The target was a putative bacterial pterin-4-alpha-carbinolamine dehydratase: MSDLKNRHCEPPERFPGPMSPADRDAMLKQLHPEWNLDSDQGPISRRLRFGNFHETVGFVNAVAWIANREDHHPDLEVSYNQCVVRFTTHAVNGLTLNDFVCAARIDALLE

The starting antibody Fv, numbered sequentially along each chain, was: VH: QVQLVQSGAEVKKPGASVKVSCKAFGYTLTDYDLHWVRQAPGQGLEWVGWINPSSGQTRYAQKFQGRVTMTRDTSISTAYMELSRLRSDDTAVYYCARFKFIDVDGFDSWGQGTMVTVSS VL: DIQMTQSPSSVSASVGDRVTIACQASQYIDDYFNWYQQRPGKAPQLLIYAADTLQSGVPSRFSGSGSGTDFTLTINSLQPEDFATYYCQQQESLPWTFGGGTKLEIK

Computed backbone of the complex, before any changes:
Amino acid sequence: MSDLKNRHCEPPERFPGPMSPADRDAMLKQLHPEWNLDSDQGPISRRLRFGNFHETVGFVNAVAWIANREDHHPDLEVSYNQCVVRFTTHAVNGLTLNDFVCAARIDALLE
Amino acid sequence: QVQLVQSGAEVKKPGASVKVSCKAFGYTLTDYDLHWVRQAPGQGLEWVGWINPSSGQTRYAQKFQGRVTMTRDTSISTAYMELSRLRSDDTAVYYCARFKFIDVDGFDSWGQGTMVTVSS
Amino acid sequence: DIQMTQSPSSVSASVGDRVTIACQASQYIDDYFNWYQQRPGKAPQLLIYAADTLQSGVPSRFSGSGSGTDFTLTINSLQPEDFATYYCQQQESLPWTFGGGTKLEIK
């Protein structure tokens, strides 16, 4: 069984709908503890803090690189020293494996 | 122990409707997706559709769109499938099945099935 | 829709025999592929998921292999309880579809 950070996002058509609550909760436990579930349908979110704007933008670019390669993109709230990353799968109005894969890949950036 | 218990056999005339129930035991109904699959006599399995019991969201196979409705009542841990405008080729055993993604990626529990017979 | 073609449609075998059942998808499905067993008068039961992973409680005489479009279920040293109908299934895209079944009968 490969870690989430080593998996790839799937085409949205792969998913019949959003992940069930039990499977969602099991996936969330595999992420960094700072990831939060904002509501039952998501998104999942994590707030990152940095020393300056250069570091913040560097992180944003790294996230964009992951999102572009996986073809699954977050919503971002960027300040000069903070970034809030939010993942959801709009096609199903909820969370899929893709949200957790991308979150795990971001966690791996910050190790 | 996880168990899905379905309502009893039904005999219907063409044009009528049928509502099959599926009661969950041994787990919380809203924790997992529930699917409906049917099997005509002597035939293979056919996917009918899916419900998220937590949200009530559904998806149906195109051939049943407009004739099937899947609902649930979480207070009694029961899901329902209603099929309207019945035809003789709707004669089948209808199963509910729980889908589990983590550590299974499949239908890990099935109801015993409900025979629906549509005859003139 | 993805069509799943099983062969053979039926097979007769004796206790202790080895049996192989094939299933072919009409397009690439990676390993989003399961095998189900259905005993007479009973609901189907999950046997193998992700093409080659045995469900908990399934005896090791069962094995699955394949990826992409061609998949195989093998049963080594058949037991009396293995005489049933076997169905393959894809989970690559909706509607999820099943093979036509392979009935394994006692000789």
């Amino acid at each position: 069984m490969s870690d989430l950070k080593n998996r790839h996002c799937e085409p949205p058509e792969r998913f019949p709908g959003p992940m069930s609550p039990a499977d969602r909760d099991a996936m969330l436990k595999q992420l960094h503890p700072e990831w939060n579930l904002d509501s039952d349908q998501g998104p999942i979110s994590r707030r990152l803090r940095f020393g300056n704007f250069h570091e913040t933008v560097g992180f944003v670019n790294a996230v964009a690189w992951i999102a572009n390669r996986e073809d699954h993109h977050p919503d971002l709230e960027v300040s000069y020293n903070q970034c809030v990353v939010r993942f959801t799968t709009h096609a199903v109005n909820g969370l899929t494996l893709n949200d957790f894969v991308c979150a795990a890949r971001i966690d791996a950036l910050l190790e | 122990q996880v168990q899905l218990v379905q309502s009893g056999a039904e005999v219907k005339k063409p044009g009528a409707s049928v509502k099959v129930s599926c009661k969950a035991f041994g787990y919380t109904l809203t924790d997992y997706d529930l699917h409906w699959v049917r099997q005509a006599p002597g035939q293979g399995l056919e996917w009918v559709g899916w419900i998220n019991p937590s949200s009530g969201q559904t998806r149906y196979a195109q051939k049943f769109q407009g004739r099937v409705t899947m609902t649930r009542d979480t207070s009694i841990s029961t899901a329902y499938m209603e099929l309207s405008r019945l035809r003789s080729d709707d004669t089948a055993v209808y199963y509910c099945a729980r889908f589990k993604f983590i550590d299974v990626d499949g239908f890990d529990s099935w109801g015993q099935g409900t025979m629906v017979t549509v005859s003139s | 829709d993805i069509q799943m073609t099983q062969s053979p449609s039926s097979v007769s075998a004796s206790v202790g025999d080895r049996v192989t059942i094939a299933c072919q998808a009409s397009q690439y499905i990676d390993d989003y592929f399961n095998w189900y067993q259905q005993r007479p008068g009973k609901a189907p039961q999950l046997l193998i998921y992700a093409a080659d992973t045995l469900q908990s409680g399934v005896p090791s005489r069962f094995s699955g292999s394949g990826s992409g479009t061609d998949f195989t279920l093998t049963i080594n040293s058949l037991q009396p309880e293995d005489f049933a109908t076997y169905y393959c299934q894809q989970q690559e895209s909706l509607p999820w579809t099943f093979g036509g079944g392979t009935k394994l009968e006692i000789k």

All structures and binding outcomes here were predicted by computer, and none was measured.

The first trial made the heavy-chain edit N52->Y in CDR-H2, where the asparagine only grazed target P18. In this variant, predicted recognition of the target was far poorer than in the starting design, which remained the current lead. No reliable complex emerged, so there were no contacts to show why the larger side chain was unwelcome in this sequence.

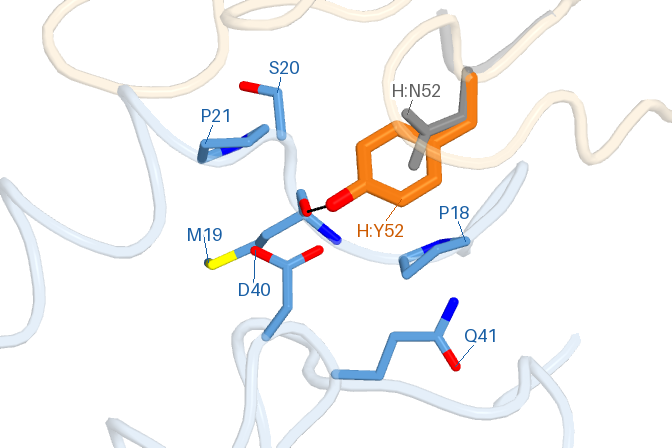
Heavy-chain N52->Y is shown with the old side chain in gray, the new one in orange and target residues, including P18, M19, S20 and P21, in blue. Only one of the repeated predictions is pictured each time, with dashes for its possible hydrogen bonds; the text follows the consensus of the predictions, so the two can differ.

The second trial made heavy-chain F101->T in CDR-H3. The phenylalanine lay against target M19, D23, M27 and L97, and its backbone formed a hydrogen bond to D23. Following the edit, predicted binding was greatly reduced, and F101 was kept. The variant could not be placed with confidence. A short, polar threonine probably could not cover the largely hydrophobic patch that the ring had occupied.

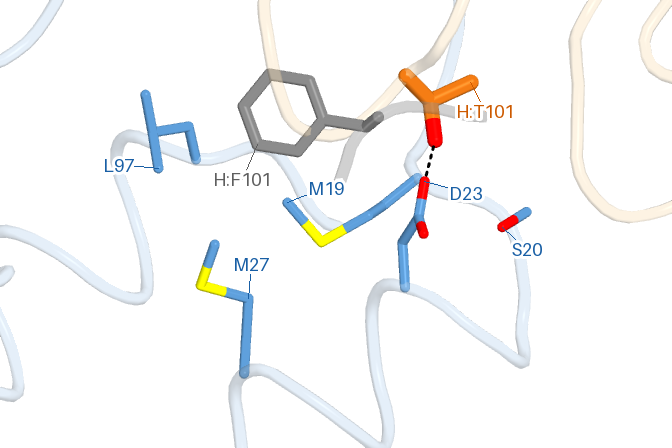
Heavy-chain F101->T is shown with target M19, S20, D23, M27 and L97.

In the third trial the binder was changed by heavy-chain D31->Y in CDR-H1. The aspartate rested on target A22 and used its backbone to hydrogen-bond with S20 and A22. What followed for predicted binding was impairment, and the edit was dropped. The pose was uncertain. Tyrosine offers the same backbone groups, so its bulk may have kept the loop from approaching closely enough to use them.

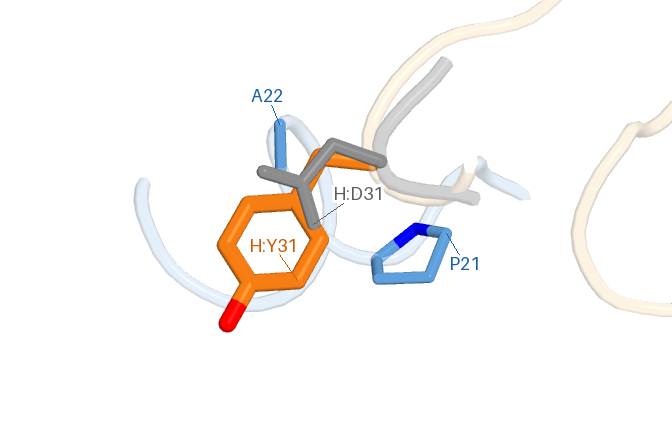
Heavy-chain D31->Y is shown beside target P21 and A22.

The fourth trial, heavy-chain D105->F, replaced a CDR-H3 aspartate that formed a salt bridge with target R14. The mutant's computed binding was sharply diminished, and D105 stayed. No dependable pose was found. Phenylalanine cannot balance an arginine's charge, so the lost ion pair was a plausible cause, although the added bulk could also have mattered.

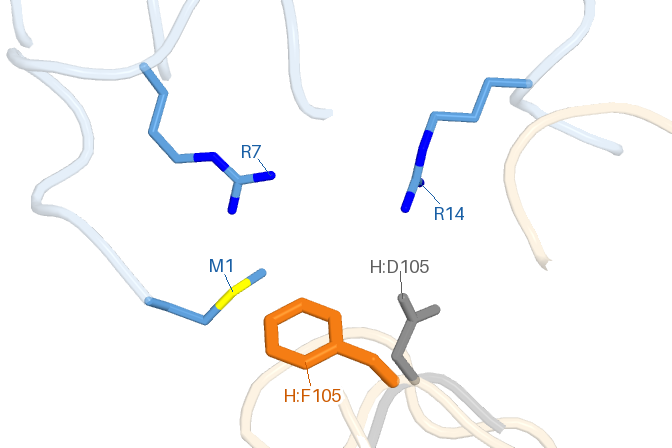
Heavy-chain D105->F is shown with target M1, R7 and R14.

The fifth trial made heavy-chain F101->K, at the ring that met target M19, D23, M27 and L97. With this edit, the modelled association seemed to deteriorate severely, and the current lead stood. The binding geometry was unresolved. Lysine is long and could in principle pair with target D23, yet like threonine it was a poor substitute, suggesting that this patch needed a broad nonpolar surface.

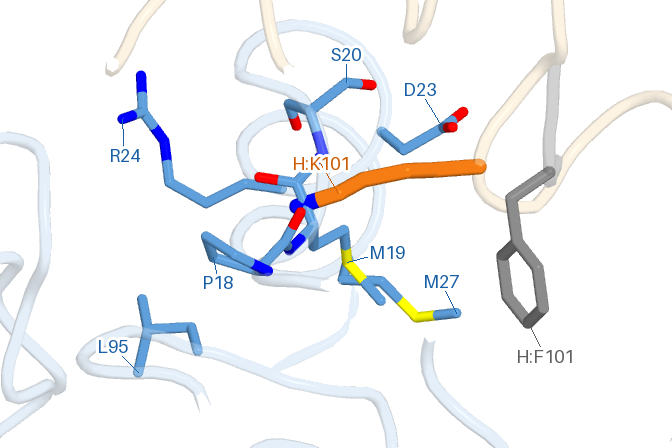
Heavy-chain F101->K, laid onto the earlier design's pose, is shown among target residues including M19, D23, R24 and M27.

The sixth trial made light-chain L94->Y in CDR-L3, where the leucine sat against target P16. In this variant, predicted recognition was much poorer than in the current lead, and leucine was retained. No trustworthy arrangement of the complex was obtained. Light-chain W96 and heavy-chain W50 also bordered that proline, which may have left too little room for another aromatic ring.

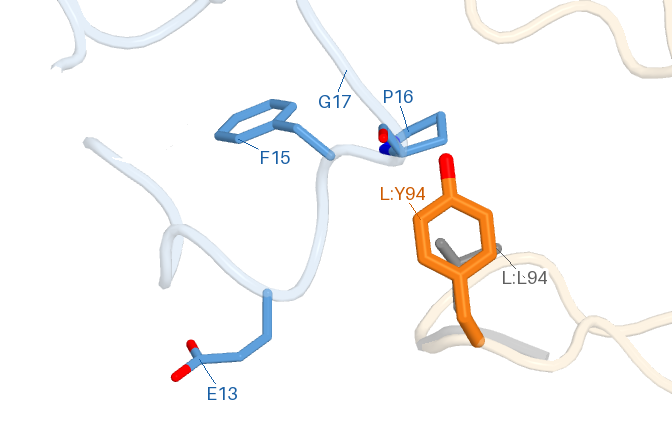
Light-chain L94->Y, laid onto the earlier design's pose, is shown with target E13, F15, P16 and G17.

The seventh trial made heavy-chain K100->V in CDR-H3, where the lysine had only marginal contact with target D23. Following the edit, predicted binding was enhanced, and the variant became the current lead. Valine touched D23 just as faintly, so direct contacts did not explain the gain. A compact, beta-branched residue may have steadied the loop that presented heavy-chain F101 and I102.

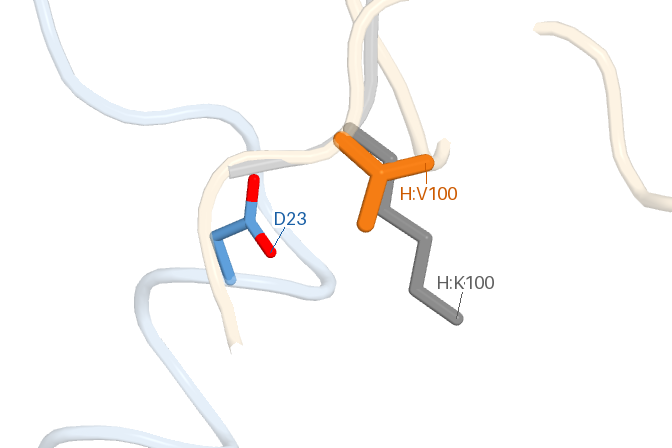
Heavy-chain K100->V is shown near target D23.

In the eighth trial the binder, now carrying V100, was changed by heavy-chain D103->M, at a CDR-H3 aspartate that just brushed target M1. The predicted consequence was impaired binding, and the edit was set aside. The methionine also only brushed M1, which left the loss unexplained by contacts. The aspartate may have served the shape or solvation of the loop.

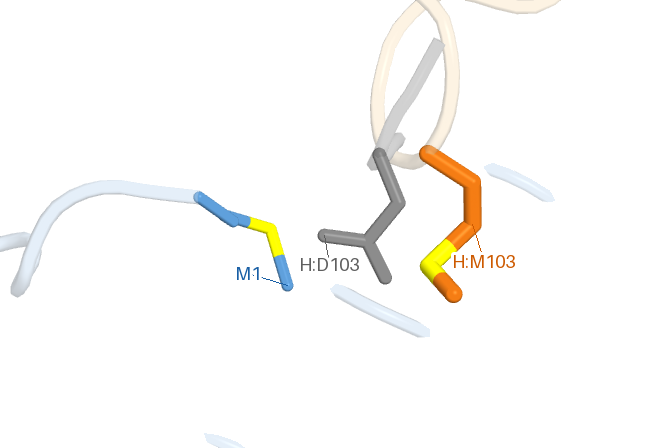
Heavy-chain D103->M is shown near target M1.

The ninth trial, light-chain E92->K, reversed the charge of a CDR-L3 residue that formed a salt bridge with target R14 in the current lead. The mutant's computed binding was essentially preserved, and the edit was not carried forward. The lysine paired with target E10 instead, while heavy-chain I102 lost its contact with target M1. With target charges of both signs within reach, one ion pair apparently stood in for the other.

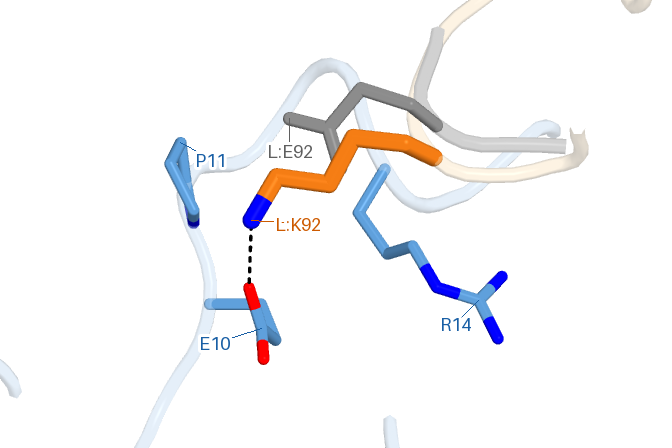
Light-chain E92->K is shown with target E10, P11 and R14.

The tenth trial made light-chain L94->N, at the leucine that leaned on target P16. With this edit, the modelled association seemed to deteriorate steeply, and L94 stayed. The variant had no well-defined pose. A proline ring offers mainly nonpolar surface, which an amide matches poorly. Taken with the tyrosine result, this suggested that the position required both hydrophobicity and moderate size.

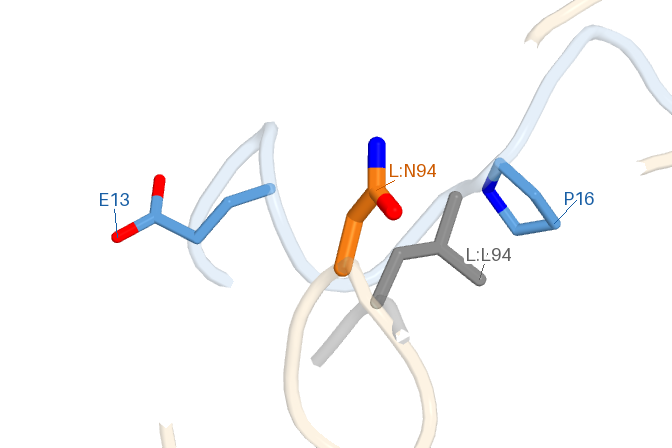
Light-chain L94->N is shown beside target E13 and P16.

The eleventh trial made heavy-chain I102->R in CDR-H3. The isoleucine contacted target M1 and the helical residues D23, A26 and M27, and its backbone hydrogen-bonded to D23. In this variant, predicted recognition was far poorer than in the current lead, and the edit was discarded. Its position on the target could not be established. A long, charged arginine was probably ill suited to close packing against alanine and methionine.

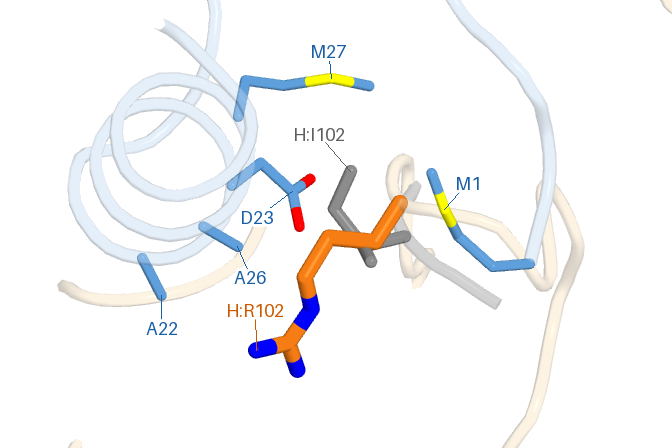
Heavy-chain I102->R is shown with target M1, A22, D23, A26 and M27.

The twelfth trial applied heavy-chain N52->Y to the current lead, in which the asparagine scarcely reached target P18. Following the edit, predicted binding was enhanced, and this variant became the current lead. The tyrosine lay along target P18, M19, S20 and P21 and hydrogen-bonded to the backbone of M19, while heavy-chain S54 lost its packing against P21. A flat ring with a hydroxyl seemed well matched to a loop that offered both proline surfaces and an accessible backbone.

The same edit had fared far worse in the first trial, and the two variants differed only by heavy-chain K100->V. The predicted value of Y52 therefore depended on a residue in another loop, although the contacts did not reveal how.

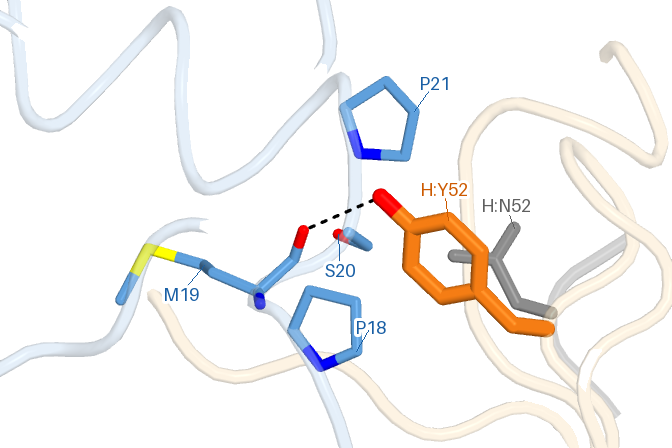
Heavy-chain N52->Y is shown alongside target P18, M19, S20 and P21.

In the thirteenth trial the binder was changed by heavy-chain H35->W, at a CDR-H1 histidine in glancing contact with target P16. There was no net effect on predicted binding, and H35 was kept. The tryptophan did pack against P16. Because other binder side chains already surrounded that proline, the extra contact may have been worth no more than the cost of fitting a larger ring.

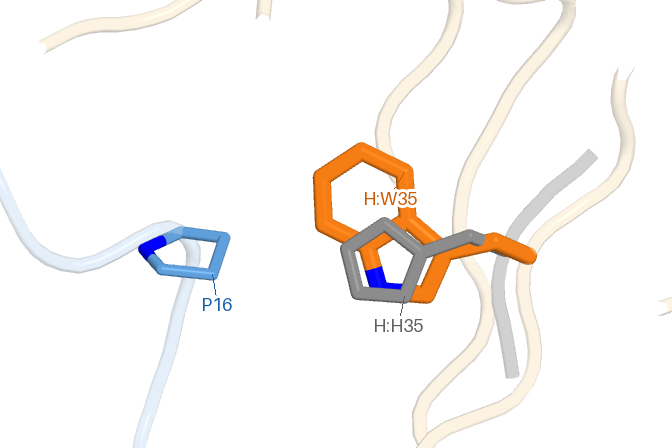
Heavy-chain H35->W is shown beside target P16.

The fourteenth trial, heavy-chain I102->V, shortened a residue that now rested on target D23 and M27 and made a backbone hydrogen bond to D23. The mutant's computed binding was enhanced, and it became the current lead. Valine kept those interactions and also met target A26, while heavy-chain Y32 gained contact with D23. Removing one carbon while keeping a branched, nonpolar side chain may have let the binder settle closer to the helix, a reading consistent with the poor result for arginine.

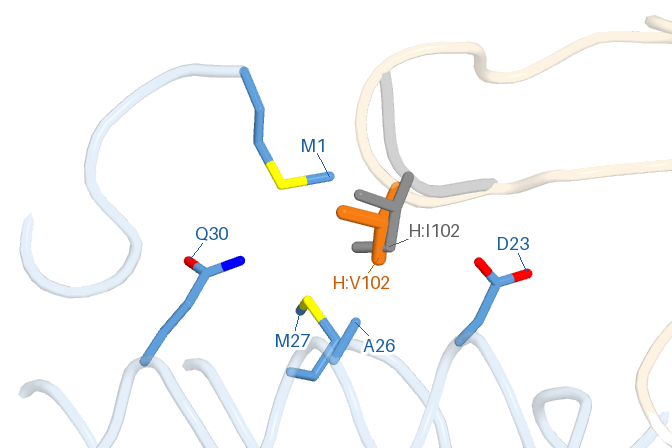
Heavy-chain I102->V is shown with target M1, D23, A26, M27 and Q30.

The fifteenth trial made heavy-chain S54->K in CDR-H2, where the serine only skimmed target P21. With this edit, the modelled association seemed to hold, and the current lead was unchanged. The lysine lay against P21 and formed a salt bridge with target D40. An ion pair at the rim of an interface competes with water, and this one may only have repaid the cost of ordering a flexible side chain.

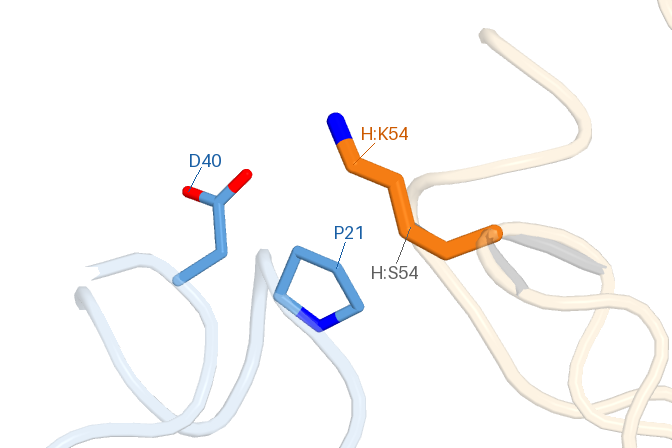
Heavy-chain S54->K is shown with target P21 and D40.

The sixteenth trial made heavy-chain Y32->L in CDR-H1, where the tyrosine covered target A22 and D23. In this variant, predicted recognition was much poorer than in the current lead, and the tyrosine was retained. No reliable pose was obtained. Leucine probably could not reproduce the reach and flat face of the ring, which may also have supported the neighboring loops.

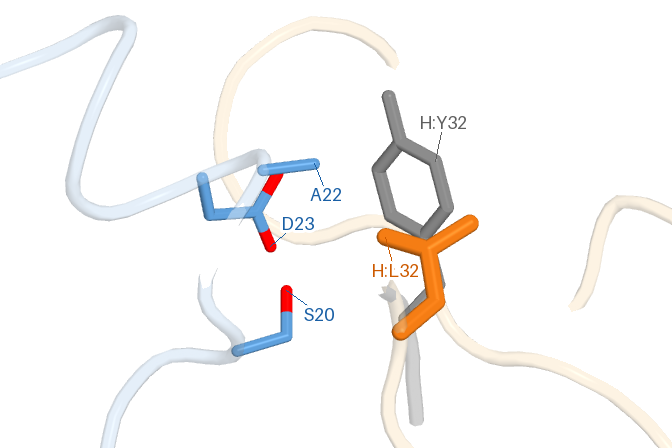
Heavy-chain Y32->L is shown with target S20, A22 and D23.

The seventeenth trial made heavy-chain S54->T, at the serine that lightly touched target P21. Following the edit, predicted binding was essentially unaltered, and S54 stayed. Threonine also made only slight contact with P21, and heavy-chain W50 lost its packing against target P18. As with lysine, the result suggested a peripheral position that contributed little.

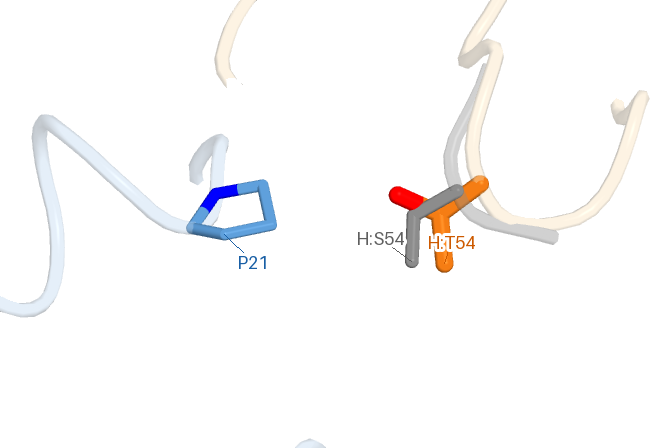
Heavy-chain S54->T is shown near target P21.

The best design of the series came from the fourteenth trial and carried heavy-chain N52->Y/K100->V/I102->V. It was predicted to bind far better than the starting design, and its interface was modelled with confidence.

Its sequence was: VH: QVQLVQSGAEVKKPGASVKVSCKAFGYTLTDYDLHWVRQAPGQGLEWVGWIYPSSGQTRYAQKFQGRVTMTRDTSISTAYMELSRLRSDDTAVYYCARFVFVDVDGFDSWGQGTMVTVSS VL: DIQMTQSPSSVSASVGDRVTIACQASQYIDDYFNWYQQRPGKAPQLLIYAADTLQSGVPSRFSGSGSGTDFTLTINSLQPEDFATYYCQQQESLPWTFGGGTKLEIK

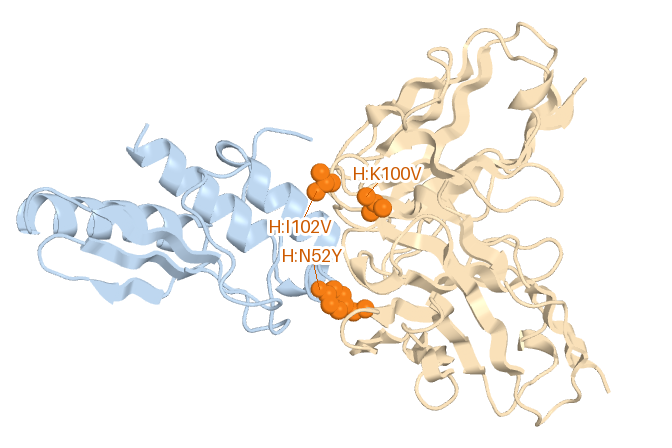
The whole final complex is shown with the target in pale blue, the binder in pale orange and the side chains that differ from the start as orange spheres.

Overall, the predictions favored closely fitted aromatic and aliphatic side chains on two adjoining parts of the target. At the helix bearing A22, D23, A26 and M27, they favored aromatic rings at heavy-chain F101 and Y32 and a small, branched residue at V102, supported by backbone hydrogen bonds from heavy-chain D31, F101 and V102. Along the target's stretch from P16 to P21, they favored light-chain L94 beside P16 and heavy-chain Y52 across P18 to P21, the latter with valine rather than lysine at heavy-chain position 100. Heavy-chain W50 and R59 and light-chain W96 also held P16, and light-chain Y32 engaged target E10 and R14, but these were never varied.

The predictions disfavored polar or charged replacements at the hydrophobic contacts, tyrosine at light-chain 94 or heavy-chain 31, and leucine at heavy-chain 32. They also favored keeping heavy-chain D103 and D105 over the hydrophobic residues tried, although neither was a main contact in the final complex. New salt bridges from light-chain 92 or heavy-chain 54, like extra packing from heavy-chain 35, brought no predicted gain, so the fit of the central side chains appeared to matter more than adding contacts around them.